# Minibinder variants against a 4'-phosphopantetheinyl transferase domain

The target is a 4'-phosphopantetheinyl transferase domain-containing protein from Agaricomycetes.

Target sequence: MAILGIGVDLVHVPHIAAALSRHPSRFPGRILSTSELSDWRKLADAAAAERVRFLAVRWAVKEAAYKALSAAYRPVWHELTYAHGLDGRPMLQYQPKEGPTPRLKALHTSVSHDGEYVIANVLAEEGGGCNRATPAKAPTFARPRAGLKA

Starting binder: MERVPRMSPEERRELVDMILDMMAISGSGPDSEFRLYVLEEMADDPESRRIVREIYEEAEREFRRRRRQ

Here is the predicted structure of the unmutated complex.
């Protein structure tokens, strides 16, 4: 088994609450993937604490994921999705918008919360052919060329 | 006449304040490259991307200033 990296992040939940309170649309929109935004909308009528924890967990997991992946990849917020699998286990998915599928065997994650804190761990397990000297394509700042054929 | 998207001073301040909140969550200004990637990736055209970069750099300077005292 080859480990690409490990990351940890500790989040002080009131900071998340403050950011959400001041930027109720812009803040979630910057950190959530498309599927996570769908789940977020389903929480529109949920308790404030539940909504804040949803964001805090995803922030912590994604910061930890960046640290775990940074030897070979440059993930952005919306390319990472945190969800639960069929057995209820947390699952983390990394899908770059451009470039090949990452050569990862697994992204293991564990999250815990107590009091005002959330802690997340991510362990990135290499798949066949992962080369730290030749990282997968990072997101580019150049606009993708639109192809139109009539 | 070409229209260039422009933030009002109030809208710009709100975005700077949000970025400062994000920096406070991480407790770090040193991750600026990661956060810059996120902001520039979200911008769909060169002018918007440039504006977002300038705003992020302004927020980063302000964050460092506040931390130094």

All structures and binding effects described here are computed, not measured.

## The first binder helix and its surroundings

Met7Lys/Met18Glu reduces predicted binding. Binder Met7 lies in a loop without steady target contact, whereas Met18, in the first helix, rests against target His23, Arg26, Phe27 and Arg30. The variant cannot be placed reliably, perhaps because a carboxylate suits Phe27 poorly despite the nearby arginines.

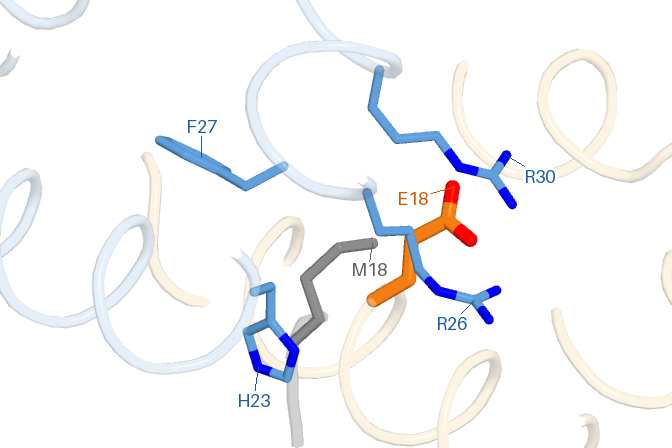
Met18Glu overlaid on the parent pose near target His23, Arg26, Phe27 and Arg30, with old side chains gray, new ones orange and target residues blue. The close-ups each come from a single predicted structure, whose polar contacts are dashed; the text follows the consensus of the predictions, so the two can differ.

With Val38Ile/Leu39Gly/Glu40Trp, predicted binding is essentially unchanged. These second-helix positions previously had no steady contact. In a shifted pose, Ile38 meets target Tyr66, Pro75, Val76 and Trp77, Gly39 makes a backbone hydrogen bond to Arg30, and Trp40 grazes Arg30. Binder Ala24 loses its hydrogen bond to target His15, possibly offsetting these gains, and the swaps are not retained.

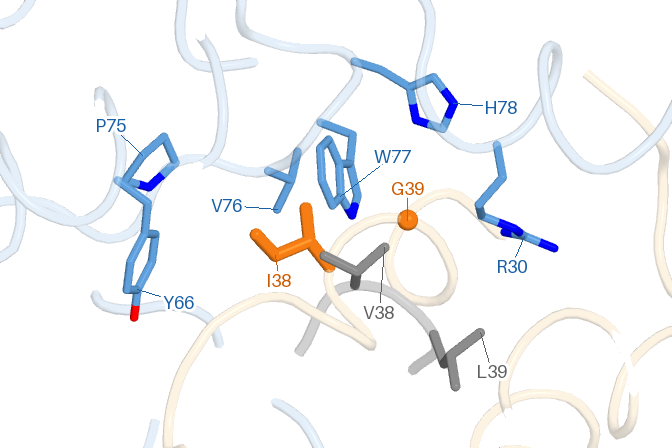
Val38Ile and Leu39Gly near target Arg30, Tyr66, Val76 and Trp77.

Met18Ser/Asp45Gln lowers predicted binding. No dependable pose emerges. Binder Asp45 is a loop residue without steady contact, so the likelier cause is that serine is too small and polar to cover target Phe27 as Met18 does.

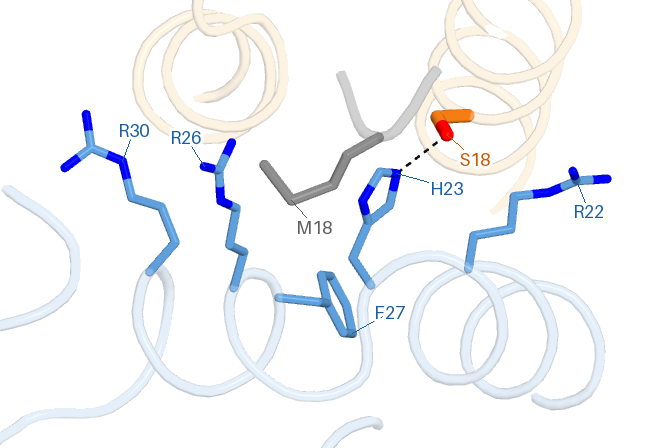
Met18Ser beside target His23, Arg26, Phe27 and Arg30.

Predicted binding falls sharply with Ile25Trp/Asp45Trp. In the parent sequence, Ile25 of the first helix nestles among target His15, Ile16, Phe27 and Trp59. An indole may be too bulky for this site, although the variant's uncertain pose leaves that unconfirmed.

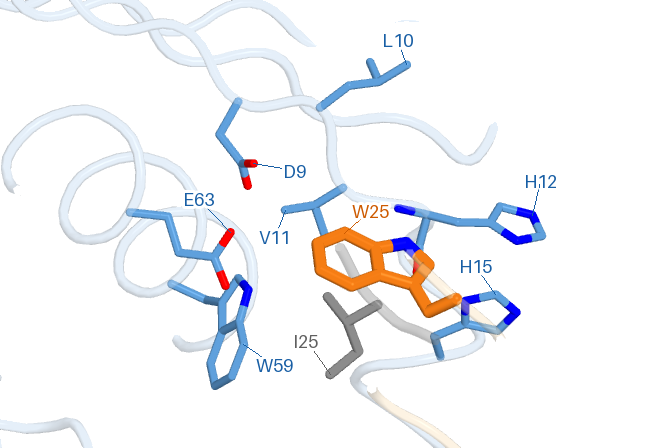
Ile25Trp near target Val11, His15, Trp59 and Glu63.

Met22Lys/Ile25Val also greatly reduces predicted binding. Binder Met22 shares target Phe27 and Trp59 with Ile25. Lysine brings charge to this aromatic surface while valine supplies less nonpolar bulk, and either could explain why no reliable pose is found.

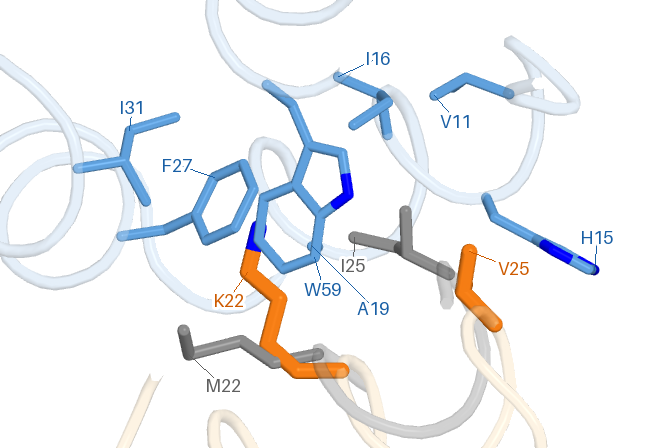
Ile25Val and Met22Lys overlaid on the parent pose near target Ile16, Phe27 and Trp59.

Leu15His/Ala24Gln improves predicted binding. Binder Leu15 only brushed target Arg26 and Arg30; in a shifted pose, its replacement lies against Arg26 and hydrogen-bonds to it. Gln24 leans on target His15, where alanine offered a backbone hydrogen bond. Longer or polar side chains plausibly suit these polar neighbors, and the variant becomes the parent sequence.

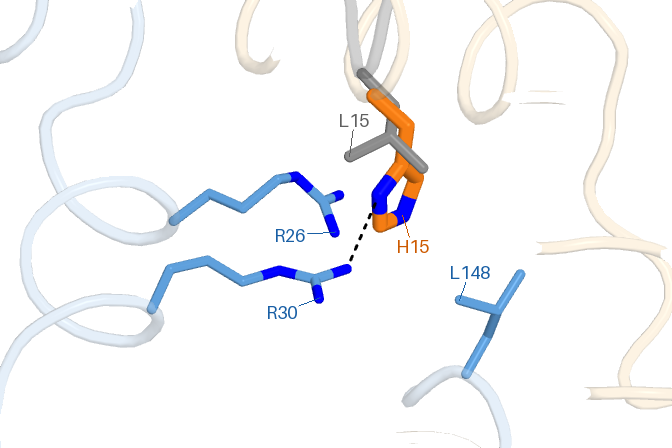
Binder Leu15His beside target Arg26 and Arg30.

## The second binder helix and target Glu63 to His78

Leu36Arg/Tyr37Arg gives a large improvement in predicted binding. Position 36, formerly without steady contact, now lies along target Arg74 and hydrogen-bonds to its backbone. Tyr37 rested on target Arg74 and Val76, whereas Arg37 forms a salt bridge with Glu63 and contacts Tyr66, Val76 and Trp77. Arginine seems well suited here, pairing a charged tip with a long stem that can lie on nonpolar groups.

The pose also shifts: binder Arg35 gives up Glu63, Glu33 replaces Phe34 against target Tyr66, and Glu41 bonds to the backbone of target Trp77. Both swaps are carried forward.

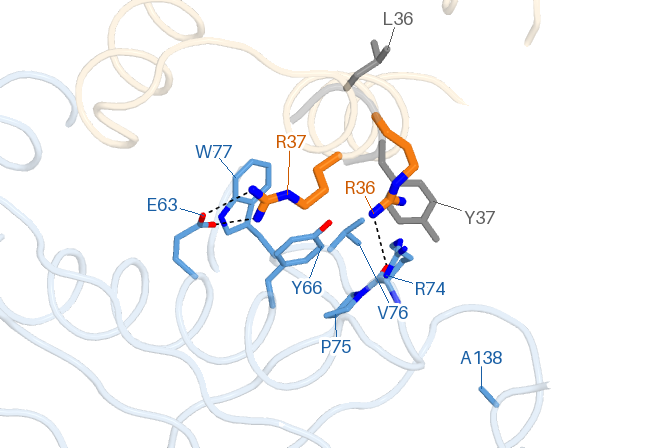
Tyr37Arg and Leu36Arg near target Glu63, Tyr66, Arg74, Val76 and Trp77.

For Glu14Tyr/Phe34Thr/Arg37Ile, predicted binding is strongly reduced. The swaps remove the charges that pair with target Arg26 and Glu63, along with the ring that rests on target Trp77. The resulting pose is unreliable, and their separate effects cannot be resolved.

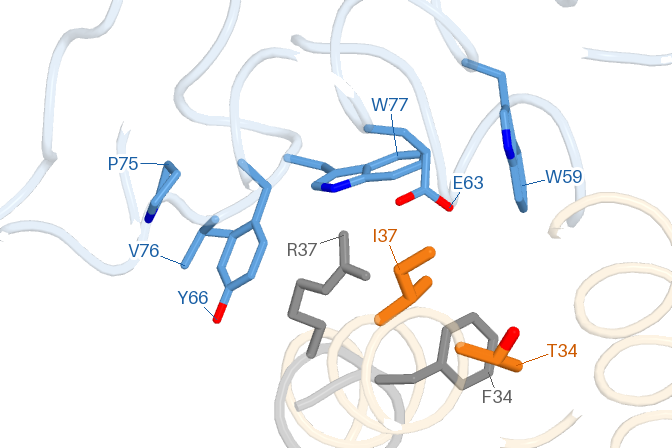
Arg37Ile and Phe34Thr near target Glu63, Tyr66 and Trp77.

Phe34Pro/Arg36His/Glu41Asp causes a steep drop in predicted binding. In an altered pose, Pro34 leaves target Trp77 and only skims Tyr66, while His36 loses Arg74. The shorter Asp41 still reaches target Val76 and His78, but lacks glutamate's salt bridge to Arg30 and its bonds to the target backbone. Proline may also distort the helix.

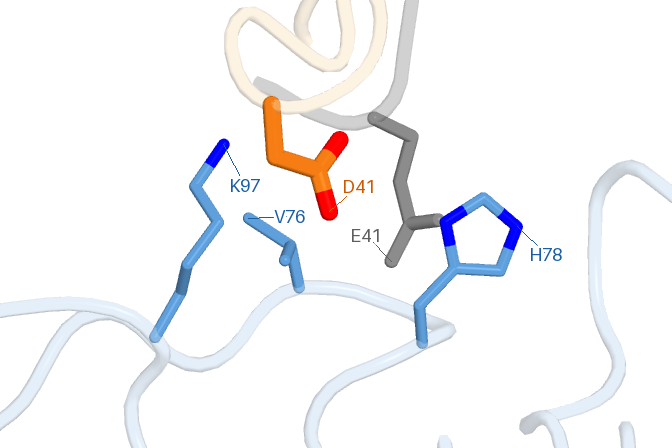
Glu41Asp near target Val76, His78 and Lys97, with the old binder overlaid on the new pose.

## Around target Arg26 and Arg30

Predicted binding is reduced by Glu14Arg/His15Tyr. Binder Tyr15 preserves the contacts with target Arg26 and adds a hydrogen bond to Arg30. Position 14, however, trades its salt bridge with Arg26 for a nearby like charge, making repulsion the more plausible explanation.

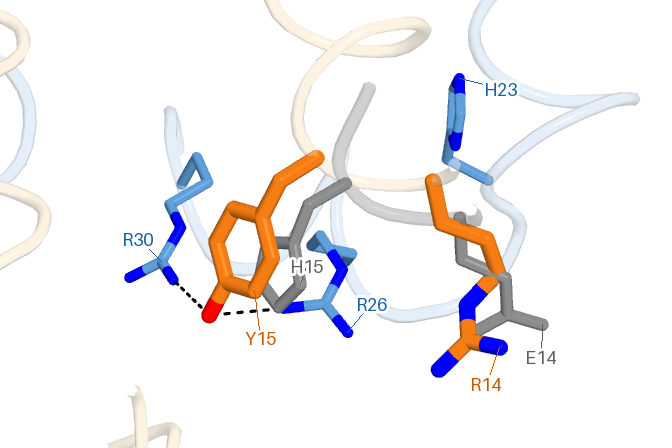
Binder His15Tyr and Glu14Arg near target His23, Arg26 and Arg30.

Met18Leu/Glu41Asn/Met42Phe yields improved predicted binding. Leu18 keeps methionine's contacts with target His23, Arg26 and Phe27, though not Arg30. Asn41 gives up the salt bridge to Arg30 but hydrogen-bonds to the target backbone at Arg30 and His78, and to the His78 side chain. Phe42 lies against Arg30 as methionine did, offering a flat ring to the guanidinium group. No single swap can be credited, and all three enter the parent sequence.

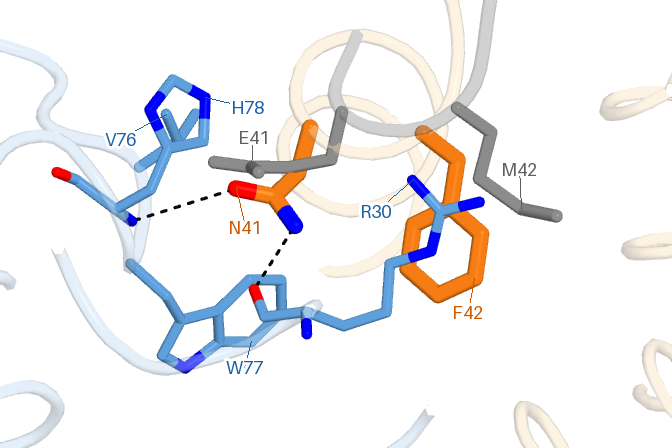
Glu41Asn and Met42Phe near target Arg30, Val76, Trp77 and His78.

## Around target His23, Tyr66 and Arg74

Asp17Met/Glu33Arg/Glu40Asp markedly reduces predicted binding. Binder Glu33 hydrogen-bonded to target Tyr66 and paired with Arg74, whereas Arg33 merely grazes Tyr66. Positions 17 and 40 remain marginal, near target His23 and Val76 respectively. Binder Arg36, Arg37 and Val38 also lose contacts.

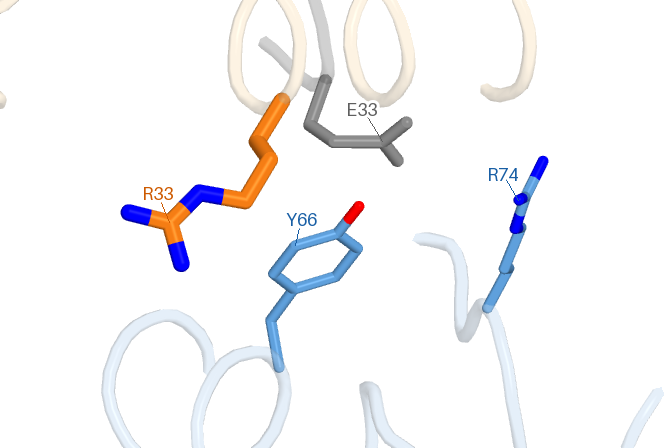
Glu33Arg beside target Tyr66 and Arg74.

With Asp21Trp/Arg37Tyr/Val38Trp, predicted binding is much reduced. In a shifted pose, Trp21 covers target Ala18, Ala19 and Arg22 but lacks aspartate's salt bridge to Arg22 and hydrogen bond to His23. Tyr37 abandons target Glu63 for Arg74, while Trp38 spreads beyond Trp77 onto Tyr66, Pro75, Val76 and Leu80. The added packing apparently cannot replace the lost polar interactions.

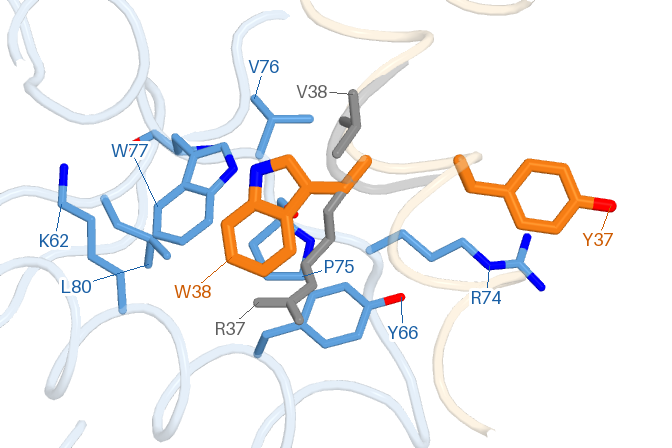
Arg37Tyr and Val38Trp near target Tyr66, Arg74, Trp77 and Leu80, with the old binder overlaid on the new pose.

Glu33Arg/Glu40Asp leaves predicted binding about the same. Arg33 rests on target Tyr66 without glutamate's hydrogen bond or its salt bridge to Arg74, and Asp40 remains peripheral. Those bonds thus appear dispensable, and the earlier decline with these same swaps points to Asp17Met. The parent sequence is kept.

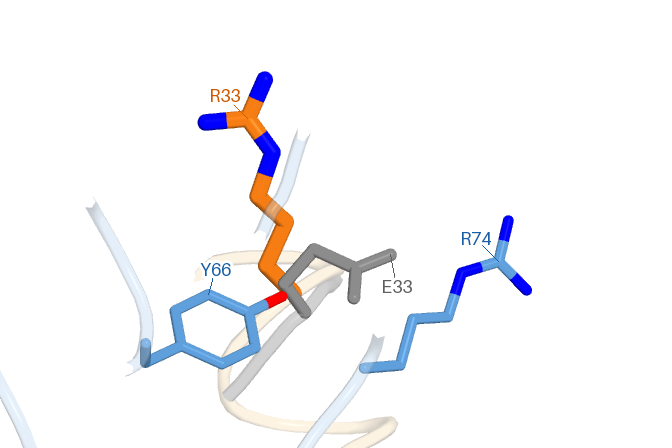
Glu33Arg next to target Tyr66 and Arg74.

Glu2Lys/Asp17Met substantially reduces predicted binding. Binder position 2, in a loop, has no steady contact either way, and position 17 still only brushes target His23. The pose shifts, and binder Gln24 and Glu33 lose hydrogen bonds to target His15 and Tyr66. Asp17Met is again implicated, although its own contacts do not explain why.

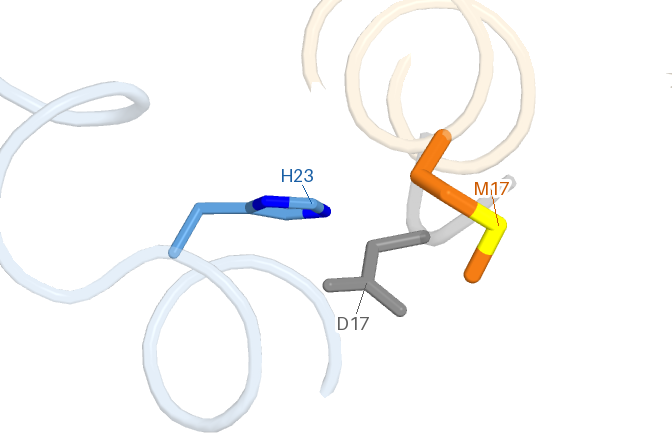
Asp17Met near target His23, with the old binder overlaid on the new pose.

Glu33Thr/Asn41Gln results in reduced predicted binding. Thr33 keeps the hydrogen bond to target Tyr66 but loses the Arg74 salt bridge, and the longer Gln41 no longer bonds to the backbone of target His78. Because that salt bridge seemed dispensable earlier, the fit at position 41 is the likelier cause.

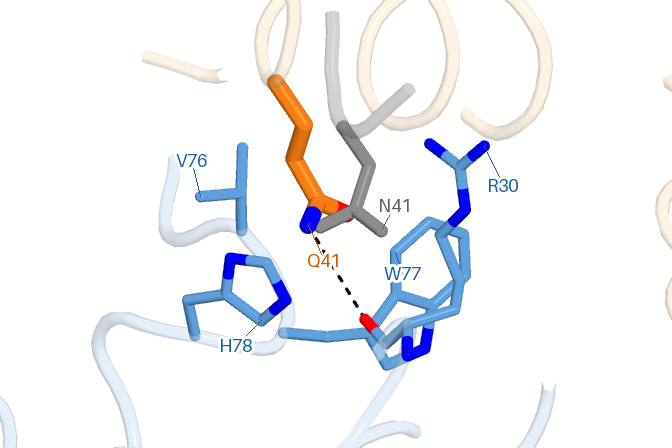
Asn41Gln among target Arg30, Val76, Trp77 and His78.

## The complete interface

The best design combines Leu15His/Met18Leu/Ala24Gln/Leu36Arg/Tyr37Arg/Glu41Asn/Met42Phe. Its predicted binding is greatly improved over the start, and its interface is modelled with confidence.

Final binder: MERVPRMSPEERREHVDLILDMMQISGSGPDSEFRRRVLENFADDPESRRIVREIYEEAEREFRRRRRQ

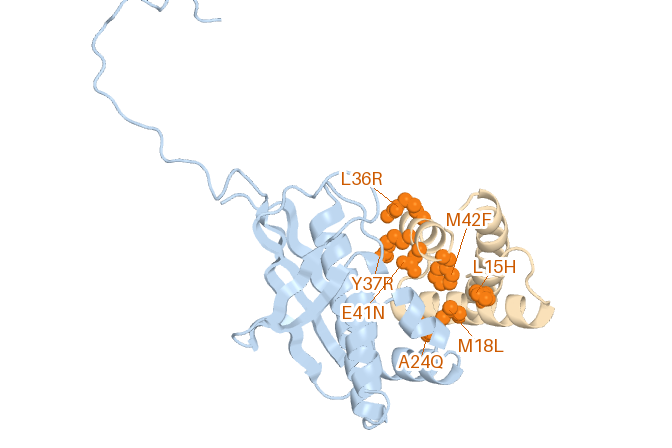
The final complex, with the target pale blue, the binder pale orange and side chains that differ from the start shown as orange spheres.

On the first helix, the predictions favor medium-sized nonpolar side chains at binder positions 18, 22 and 25, covering target Phe27 and Trp59. Around them, Glu14 and Asp21 complement target Arg26 and Arg22, while binder His15 and Gln24 meet target Arg26 and His15. Asp17 is worth keeping despite its slight contact.

On the second helix, they favor Arg37 reaching target Glu63, Arg36 along the Arg74 backbone, Phe34 on Trp77, a short amide at position 41 beside His78, and Phe42 against Arg30. Positions 33 and 40 appear more tolerant.

Most of these preferences are inferred from combined swaps. The predictions argue against charged, small polar or oversized residues on the Phe27–Trp59 patch, positive charge facing target Arg26, proline within the second helix, and trading the salt bridges of binder Asp21 and Arg37 for aromatic bulk.